Scientist: The chemistry of this site is mixed. Greasy helix side chains sit near a stretch of strand, an aromatic loop lies to one side, and acids and bases are scattered between them. A binder has to cover the oily parts without burying a charge that has no partner. The target is a DUF469 family protein from Pseudomonas, and the binder is a nanobody. Here are the two starting sequences.

Target: MLSSQIQELGFELNLGFKEDLSDEAIDAFLDAFLAEAMDANGLDYVGGDDFGLVCLANRGSVSEEQRATVEAWLKGRNELTTIEVSPLLDAWYPEKPINPAS
Starting nanobody: DVQLVESGGGLVQPGGSLRLSCAYSGSILGRGIVDWYRQAPGKERELVAGIMYLILRGADSTNYADSVKGRFTISRDSAKNTVYLQMNSLKPEDTAVYYCNAYVGKGGKRENYWGQGTQVTVSS

Here is the predicted structure of the unmutated complex.
Amino acid sequence: MLSSQIQELGFELNLGFKEDLSDEAIDAFLDAFLAEAMDANGLDYVGGDDFGLVCLANRGSVSEEQRATVEAWLKGRNELTTIEVSPLLDAWYPEKPINPAS
Amino acid sequence: DVQLVESGGGLVQPGGSLRLSCAYSGSILGRGIVDWYRQAPGKERELVAGIMYLILRGADSTNYADSVKGRFTISRDSAKNTVYLQMNSLKPEDTAVYYCNAYVGKGGKRENYWGQGTQVTVSS
Repeated sequence: MLSSQIQELGFELNLGFKEDLSDEAIDAFLDAFLAEAMDANGLDYVGGDDFGLVCLANRGSVSEEQRATVEAWLKGRNELTTIEVSPLLDAWYPEKPINPAS
Repeated sequence: DVQLVESGGGLVQPGGSLRLSCAYSGSILGRGIVDWYRQAPGKERELVAGIMYLILRGADSTNYADSVKGRFTISRDSAKNTVYLQMNSLKPEDTAVYYCNAYVGKGGKRENYWGQGTQVTVSS
């Protein structure tokens, strides 16, 4: 029997950058991403340049509204050729099914 | 490419303590989540504790199974590429093979790495 543990939901990002971007341009993009998409929305990030997990800055779950906000922010950028935004998933056990709402 | 090596297991009396270590090859801790799992004979592998590094907070976030909260502490030493599991107030029910596991971003994909395990036996 599994423990009745509160799930903390997040989502994964997989980003592809345009081939001709300099390292400086990629770094500038990442700075903007962390400030405007993460920090400004109460979110935090675990991972690297092109793959990572978005989670809540404090304990708790990311909302679908926050996921949509981040996706919209990414789609508004010009540095990317590929934007993959996962459904919400368990931030600690990403292959575990999401618990039902009730 | 990435290798995980557990150590620190052994035989201990109930109420005793052990500290497990999980050493990593390379610099993987800032890229993913590191977990400790355990598996007792005849049981499914279960999560014990996890740790992840939050870039904006600049600090670790941790998670624990209910059965070990208050007794076990997961921690990280990035300078040594090592994650620790401090196990206090050990009970016979904690007897299991303990495995570390890392979910690591590599080449735009999550990779899942397991160590070979270390035995913990709690017995009088």

Colleague: Numbering simply runs along each chain as shown, so it won't match the usual antibody schemes. Everything I can tell you, structures and outcomes alike, is computed; no assay stands behind it.

Scientist: Then take the starting nanobody as the baseline. The first design is G50D+L56A+Y103K. G50 and L56 are in CDR2, Y103 in CDR3. G50 only grazes the target's W92. L56 lies against L34, M38, D39 and D44, and its backbone hydrogen-bonds to D44. Y103 rests on P94. Is this an upgrade?

Colleague: No, a large predicted downgrade, so the baseline stays. The model can't settle on a way for this design to bind, so there are no new contacts to read. One plausible problem is D50, which puts a charge beside an aromatic ring, but three swaps came together and none can be singled out.

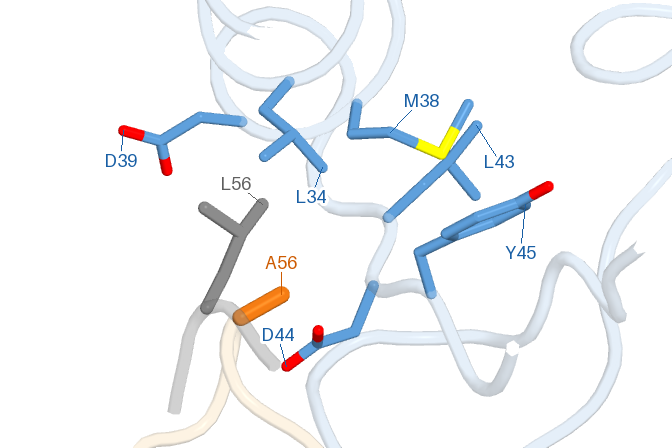
Close-up of L56A laid onto the earlier design's pose, with the old side chain in gray, the new one in orange and target residues including L34, M38 and D44 in blue. These views use one predicted model apiece and draw its polar contacts as dashes; the description keeps to bonds found in a majority of the models.

Scientist: Next is M52F+Y53L+L56W, all in CDR2. M52 covers V46, L53 and W92 on the target, Y53 lightly brushes Y45 and V46, and L56 has the helix and D44 contacts you just heard. Rank it against the baseline: which binds more strongly?

Colleague: The baseline, by a wide predicted margin. Again no reliable pose emerges. Tryptophan is much larger than leucine, so crowding at 56 is a possible cause, though the other two swaps could matter as much.

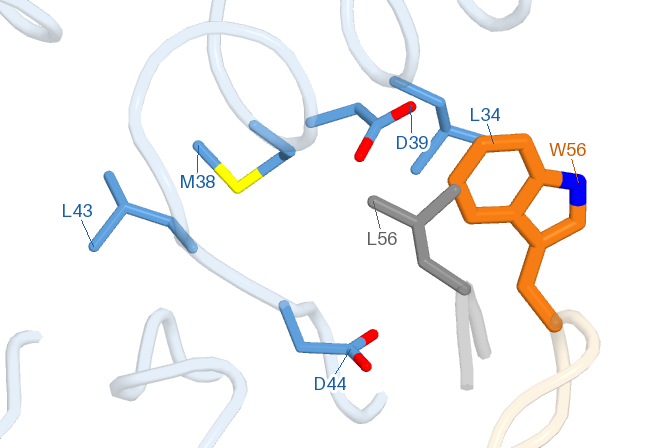
Close-up of L56W laid onto the earlier design's pose, with the target's L34, M38, D39, L43 and D44.

Scientist: Now I55T+K109T. I55, in CDR2, touches the target's Y45 with its side chain, while its backbone hydrogen-bonds to D44 and to the backbone of Y45. K109, in CDR3, is just within reach of F51. Would this design bind any differently from the baseline?

Colleague: Yes, far more weakly, according to the predictions. The model finds no dependable pose, so the new contacts are unknown. Threonine is smaller and more polar than isoleucine, which may suit the spot by Y45 less well, but K109T changed too.

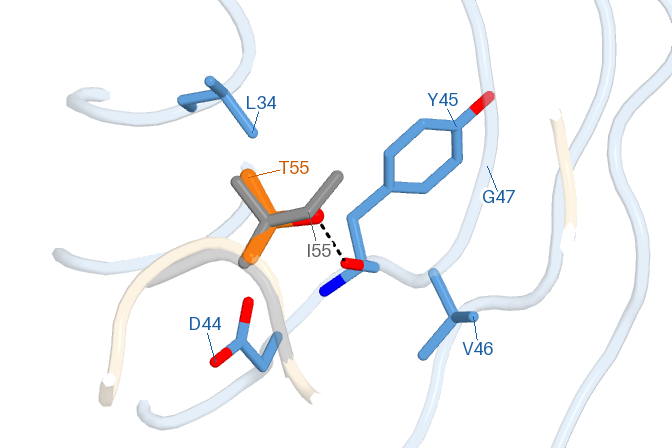
Close-up of I55T, with the target's L34, D44, Y45, V46 and G47.

Scientist: R31Y+L56Y+G107Y puts in three tyrosines, one in each CDR. R31 lies near the target's G47, L56 is on the helix and D44, and G107 comes close to D50 of the target. Is that an upgrade?

Colleague: No, it's modelled as a steep downgrade. Y31 does reach the target's L53, but Y56 keeps only L34, and Y107 finds no lasting partner. I55 also loses its backbone bonds to D44 and Y45. The added bulk may push CDR2 off the strand, though I can't say which tyrosine is responsible.

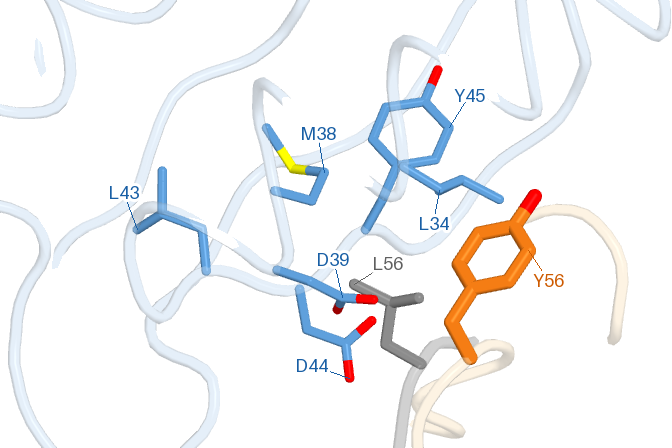
Close-up of L56Y, with the target's L34, M38, D39, L43, D44 and Y45.

Scientist: I55L+L56S+Y103R, then. I55 holds D44 and Y45, L56 covers L34, M38, D39 and D44, and Y103 sits on P94. How does it rank against the baseline?

Colleague: The baseline is expected to bind more strongly. This loss is clear but not as severe as the others. L55 touches L34 and Y45 and keeps the bond to Y45's backbone, but the one to D44 is gone. S56 makes only glancing contacts. R103 bonds to the backbone of W92 and lies on Y93, and R57 gains contact with A57. Serine offers less greasy surface to the helix, which may be part of the cost.

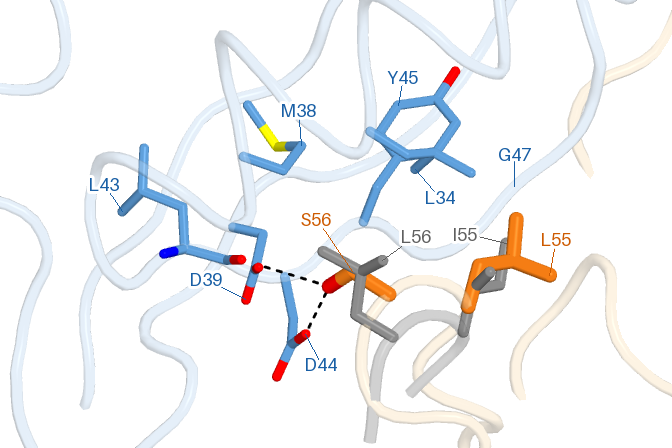
Close-up of L56S and I55L, with target residues including L34, M38, D44 and Y45.

Scientist: Here is a single swap, Y53I in CDR2. Y53 makes only light contact with the target's Y45 and V46. Does the binding change?

Colleague: Yes, it's predicted to be much weaker, and this time one swap carries the whole effect. The contacts don't explain it. I53 grazes the same two residues, and neighbors even gain: L47 touches L2, M52 touches A91 and R57 touches A57. So Y53 matters in the predictions for a reason the contact picture doesn't show.

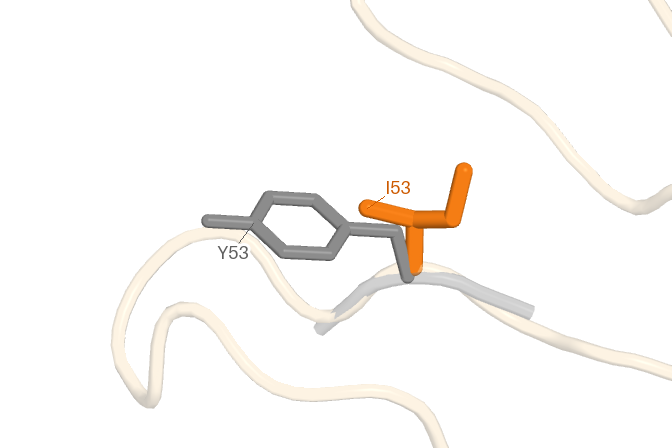
Close-up of Y53I, where no target residue is close enough to be drawn.

Scientist: M52R+R110F moves an arginine, in effect. M52, in CDR2, covers V46, L53 and W92. R110, in CDR3, forms a salt bridge with the target's E12 and lies on F51. Is it an upgrade?

Colleague: Yes, a clear one by prediction, and both swaps become part of the baseline. R52 touches V46, C55 and W92 and bonds to the backbone of A91, despite sitting near the like-charged R59. F110 gives up the salt bridge but spreads over E12, F51, G52 and L53. Elsewhere, N63 bonds to R59, Y103 to E12 and N112 to E95. An aromatic ring plausibly suits the greasy F51 and L53 better than a charge does, but the gain belongs to the pair.

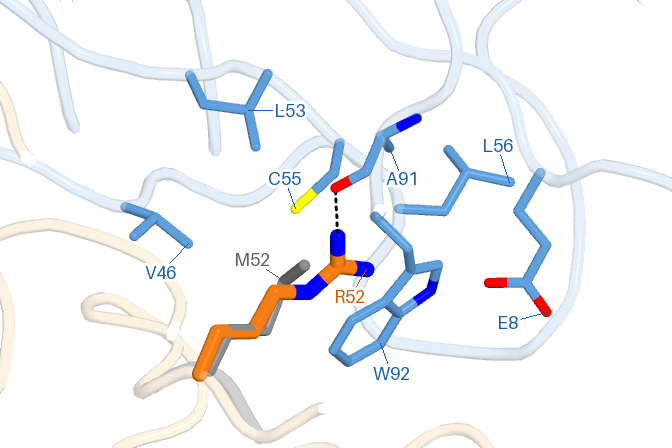
Close-up of M52R, with target residues including V46, L53, C55, A91 and W92.

Scientist: From that new baseline, Y103H+G108L, both in CDR3. Y103 now hydrogen-bonds to E12 and lies against E12 and P94. G108's backbone bonds to N14 of the target. Which ranks higher?

Colleague: The baseline, and the predicted gap is large. H103 touches F51 and P94 but loses E12, and L108 only skims T82 and E84, without the N14 bond. The whole pose shifts. R31 picks up a salt bridge with the target's D50 and I33 reaches V46, but I33 leaves W92, R52 leaves C55 and F110 leaves G52. The lost polar bonds may contribute, and the two swaps can't be separated.

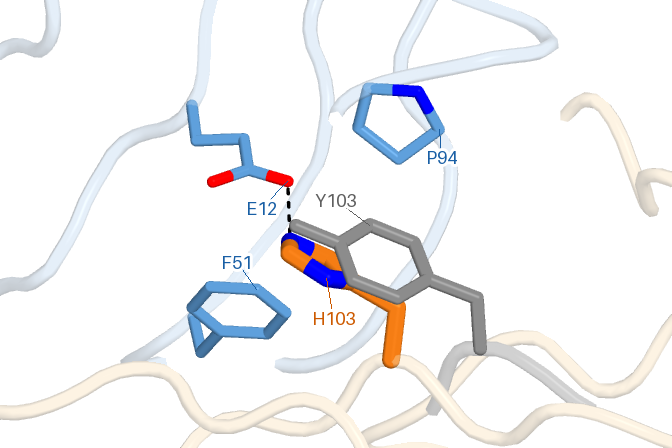
Close-up of Y103H, with the target's E12, F51 and P94.

Scientist: G32A+Y103L+G105P, with G32 in CDR1 and the other two in CDR3. G32 slightly touches V46, Y103 has its E12 bond and P94, and G105 is just in range of F51. Would this bind differently from the baseline?

Colleague: Yes, more strongly, the model predicts, and all three swaps are kept. The pose shifts again. L103 now covers Y93 and K96, P105 rests on G47, and A32 has no steady contact. D35 gains a salt bridge with K96, Y37 trades Y93 for K96, and I33 trades W92 for Y93, while R52 drops C55. Pairing D35's negative charge with K96's positive one should help, but no single swap gets the credit.

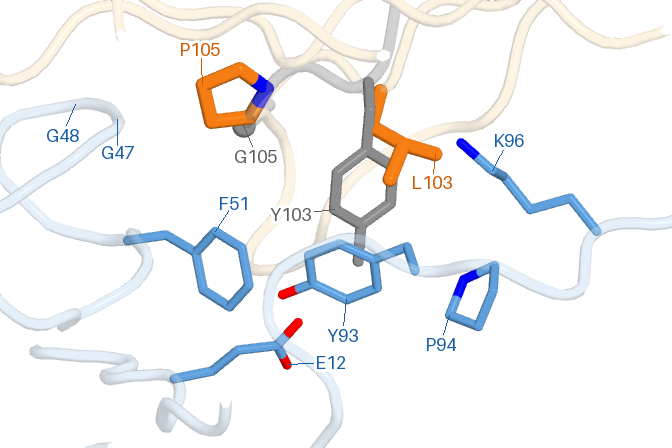
Close-up of Y103L and G105P, with target residues including E12, G47, F51, Y93 and K96.

Scientist: That invites a test of L103 alone: L103F. The leucine lies on the target's Y93 and K96. Is the larger, aromatic side chain an upgrade?

Colleague: No, a plain downgrade in the predictions, and L103 stays. F103 touches the same Y93 and K96, so the contacts don't account for the loss. All we can say is that an aromatic ring brings no benefit here.

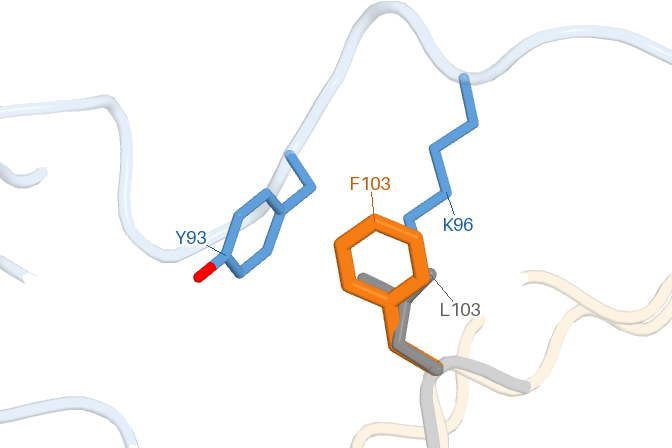
Close-up of L103F, with the target's Y93 and K96.

Scientist: I55R+L56K+L103M brings two positive charges into CDR2. I55 touches L34 and Y45 and holds D44 and Y45 through its backbone, L56 is on the helix and D44, and L103 is on Y93 and K96. How does it rank?

Colleague: Well below the baseline, as modelled. No trustworthy pose comes out. Charged side chains probably fit poorly against L34 and M38, even with D44 nearby, but L103M is also in the mix.

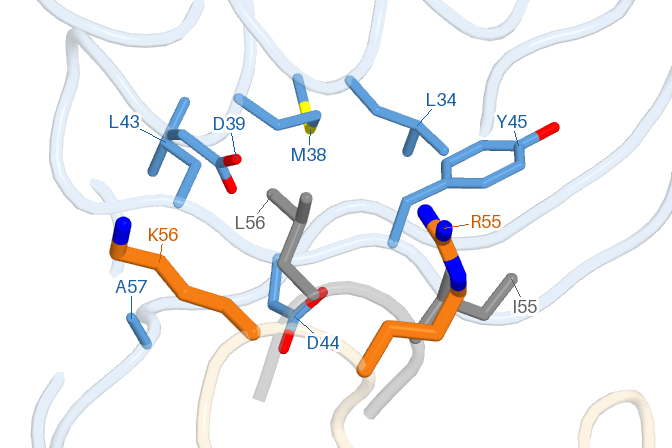
Close-up of L56K and I55R, with target residues including L34, M38, D44 and Y45.

Scientist: Now L56A by itself. It gives up most of a leucine that touches L34, M38, D39 and D44, though the backbone bond to D44 could survive. Any difference in binding?

Colleague: Yes, it's predicted to be stronger, clearly so, and A56 joins the baseline. The backbone bond to D44 does survive, and A56 still touches L34. R57 now bonds to the backbone of A57, while Y37 loses K96. Contacts are lost overall, so they don't fully explain the gain; relief from crowding is one possibility. The same swap was in the very first losing design, so its companions or the older background must have mattered there.

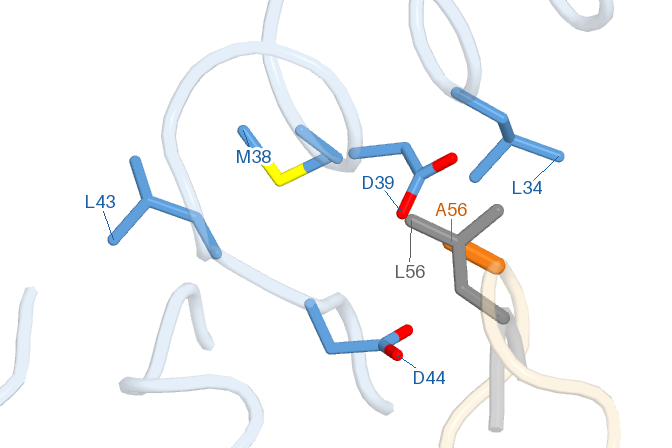
Close-up of L56A, with the target's L34, M38, D39, L43 and D44.

Scientist: G30V+G50D+L54I comes next. G30, in CDR1, has no steady contact. In CDR2, G50 grazes W92 and L54 rests on D44. Is it an upgrade?

Colleague: No, the model expects a severe downgrade, again with no pose it can stand behind. This is the second failed design with D50 in it. That fits the idea that an acid is unwelcome beside W92, but it doesn't prove it, since D50 had company both times.

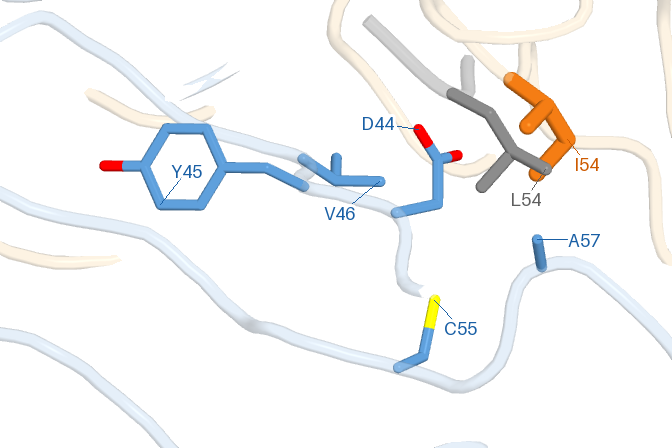
Close-up of L54I, with the target's D44, Y45, V46, C55 and A57.

Scientist: What about G50T alone, at that same spot by W92? Which ranks higher?

Colleague: Neither; the two look equivalent in the predictions, so the baseline keeps its glycine. T50 makes fuller contact with W92, yet that buys nothing visible. A small, uncharged side chain seems to be tolerated here.

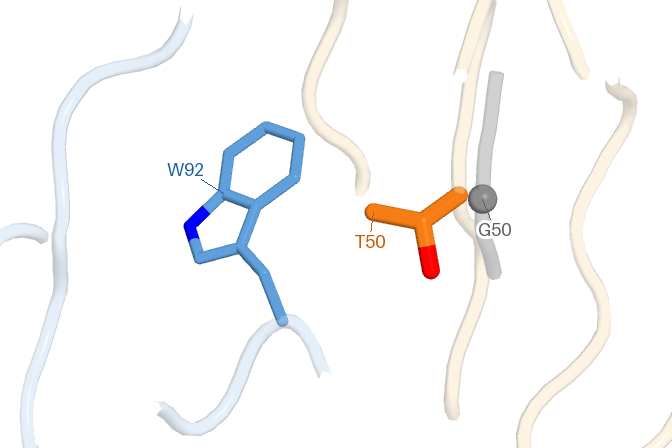
Close-up of G50T, with the target's W92.

Scientist: R31S, in CDR1, removes a positive charge. R31 lies against the target's G47. Does binding change?

Colleague: Essentially not, by prediction, and R31 stays. S31 touches G47 as well. The arginine's charge has no partner in this pose, which may be why losing it costs nothing.

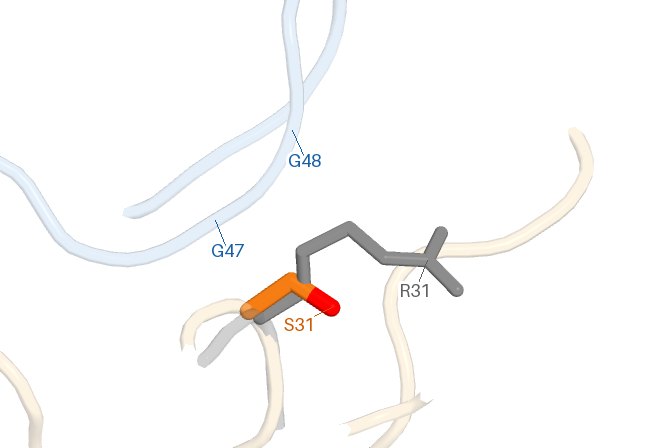
Close-up of R31S, with the target's G47 and G48.

Scientist: R52M+A56L+P105G puts back three of the original residues. R52 covers V46 and W92, A56 touches L34 and bonds to D44 through its backbone, and P105 rests on G47. Upgrade or not?

Colleague: Not; it's a large predicted downgrade. M52 still covers V46 and W92, and L56 regains M38 and D39, but G105 only brushes F51. R57 loses A57, L103 loses K96, and F110 swaps Y93 for E12. A56L simply undoes a swap that helped on its own, so it probably accounts for part of the loss. The rest can't be divided between the other two.

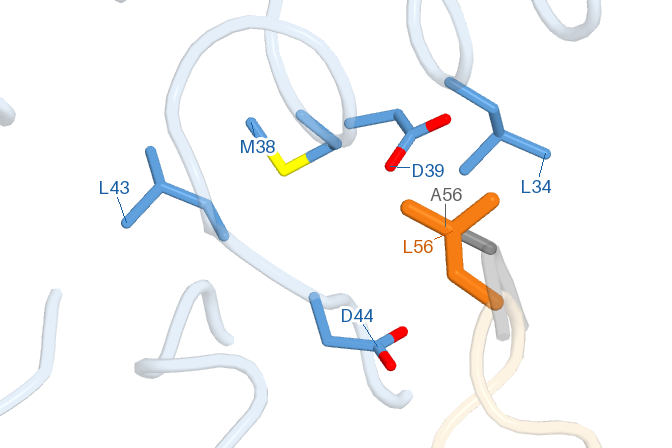
Close-up of A56L, with the target's L34, M38, D39, L43 and D44.

Scientist: And G50F+L103I? G50 is the glycine near W92, and L103 covers Y93 and K96. Rank it for me.

Colleague: The baseline is predicted to bind far more strongly. There's no settled pose to inspect. Phenylalanine is far bulkier than the threonine that was tolerated at 50, so size may be the trouble, but L103I could be at fault too.

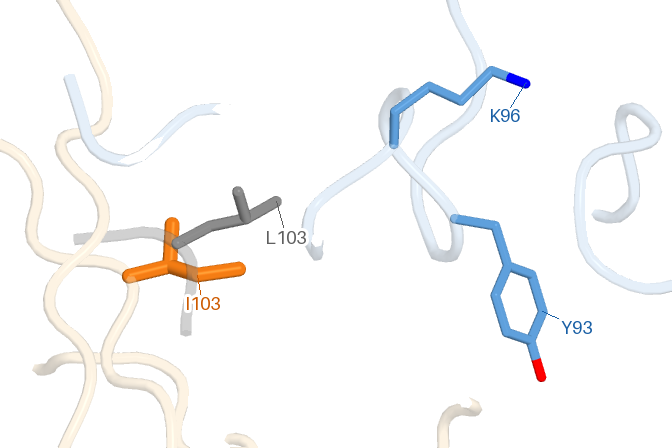
Close-up of L103I, with the target's Y93 and K96.

Scientist: So which design comes out on top overall?

Colleague: The one that took on L56A. It carries G32A, M52R, L56A, Y103L, G105P and R110F, and it's predicted to bind far more strongly than the starting nanobody.

Best design: DVQLVESGGGLVQPGGSLRLSCAYSGSILGRAIVDWYRQAPGKERELVAGIRYLIARGADSTNYADSVKGRFTISRDSAKNTVYLQMNSLKPEDTAVYYCNALVPKGGKFENYWGQGTQVTVSS

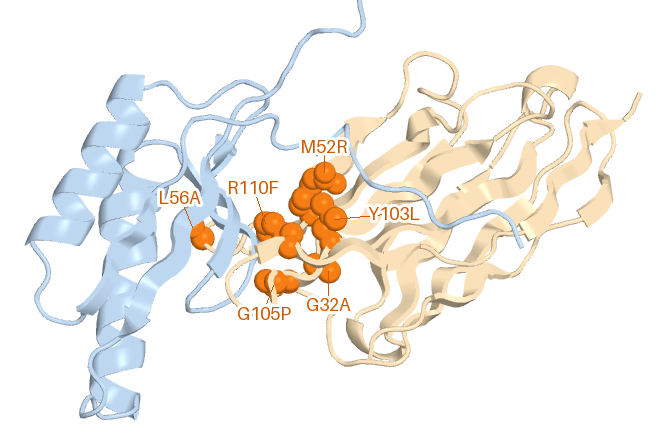
The whole final complex, with the target in pale blue, the binder in pale orange and the side chains that differ from the start as orange spheres.

Scientist: What does this target want from a binder, then?

Colleague: The predictions favor a CDR2 that holds the strand through its backbone. I55 and A56 both bond to D44 that way, and I55 also bonds to Y45. Position 55 wants isoleucine: threonine, leucine and arginine all sat in losing designs, though never alone. Position 56 wants something small and greasy. Alanine beat leucine in a clean test, while tryptophan, tyrosine, lysine and serine appeared only in losing combinations. Keep Y53, because changing it alone was costly, and keep R57, which bonds to N58 and to the backbone of A57.

Scientist: And around the aromatic loop?

Colleague: Leucine at 103, over Y93 and K96. Phenylalanine was worse on its own, and the lysine, arginine, histidine, methionine and isoleucine designs all lost, with other swaps present. Near W92, arginine at 52 looks favorable, and position 50 accepts glycine or threonine; avoid an acid or a large ring there, with some doubt. F110 suits the greasy patch of F51, L53 and Y93, and P105 rests on G47, though both arrived with partners. D35 answers K96's charge, and N112 bonds to the backbone of P97. Position 31 is forgiving, at least toward serine. In short, match the greasy patches with modest, well-fitted side chains, pair charges where a partner exists, and don't add bulk or charge where CDR2 meets the helix.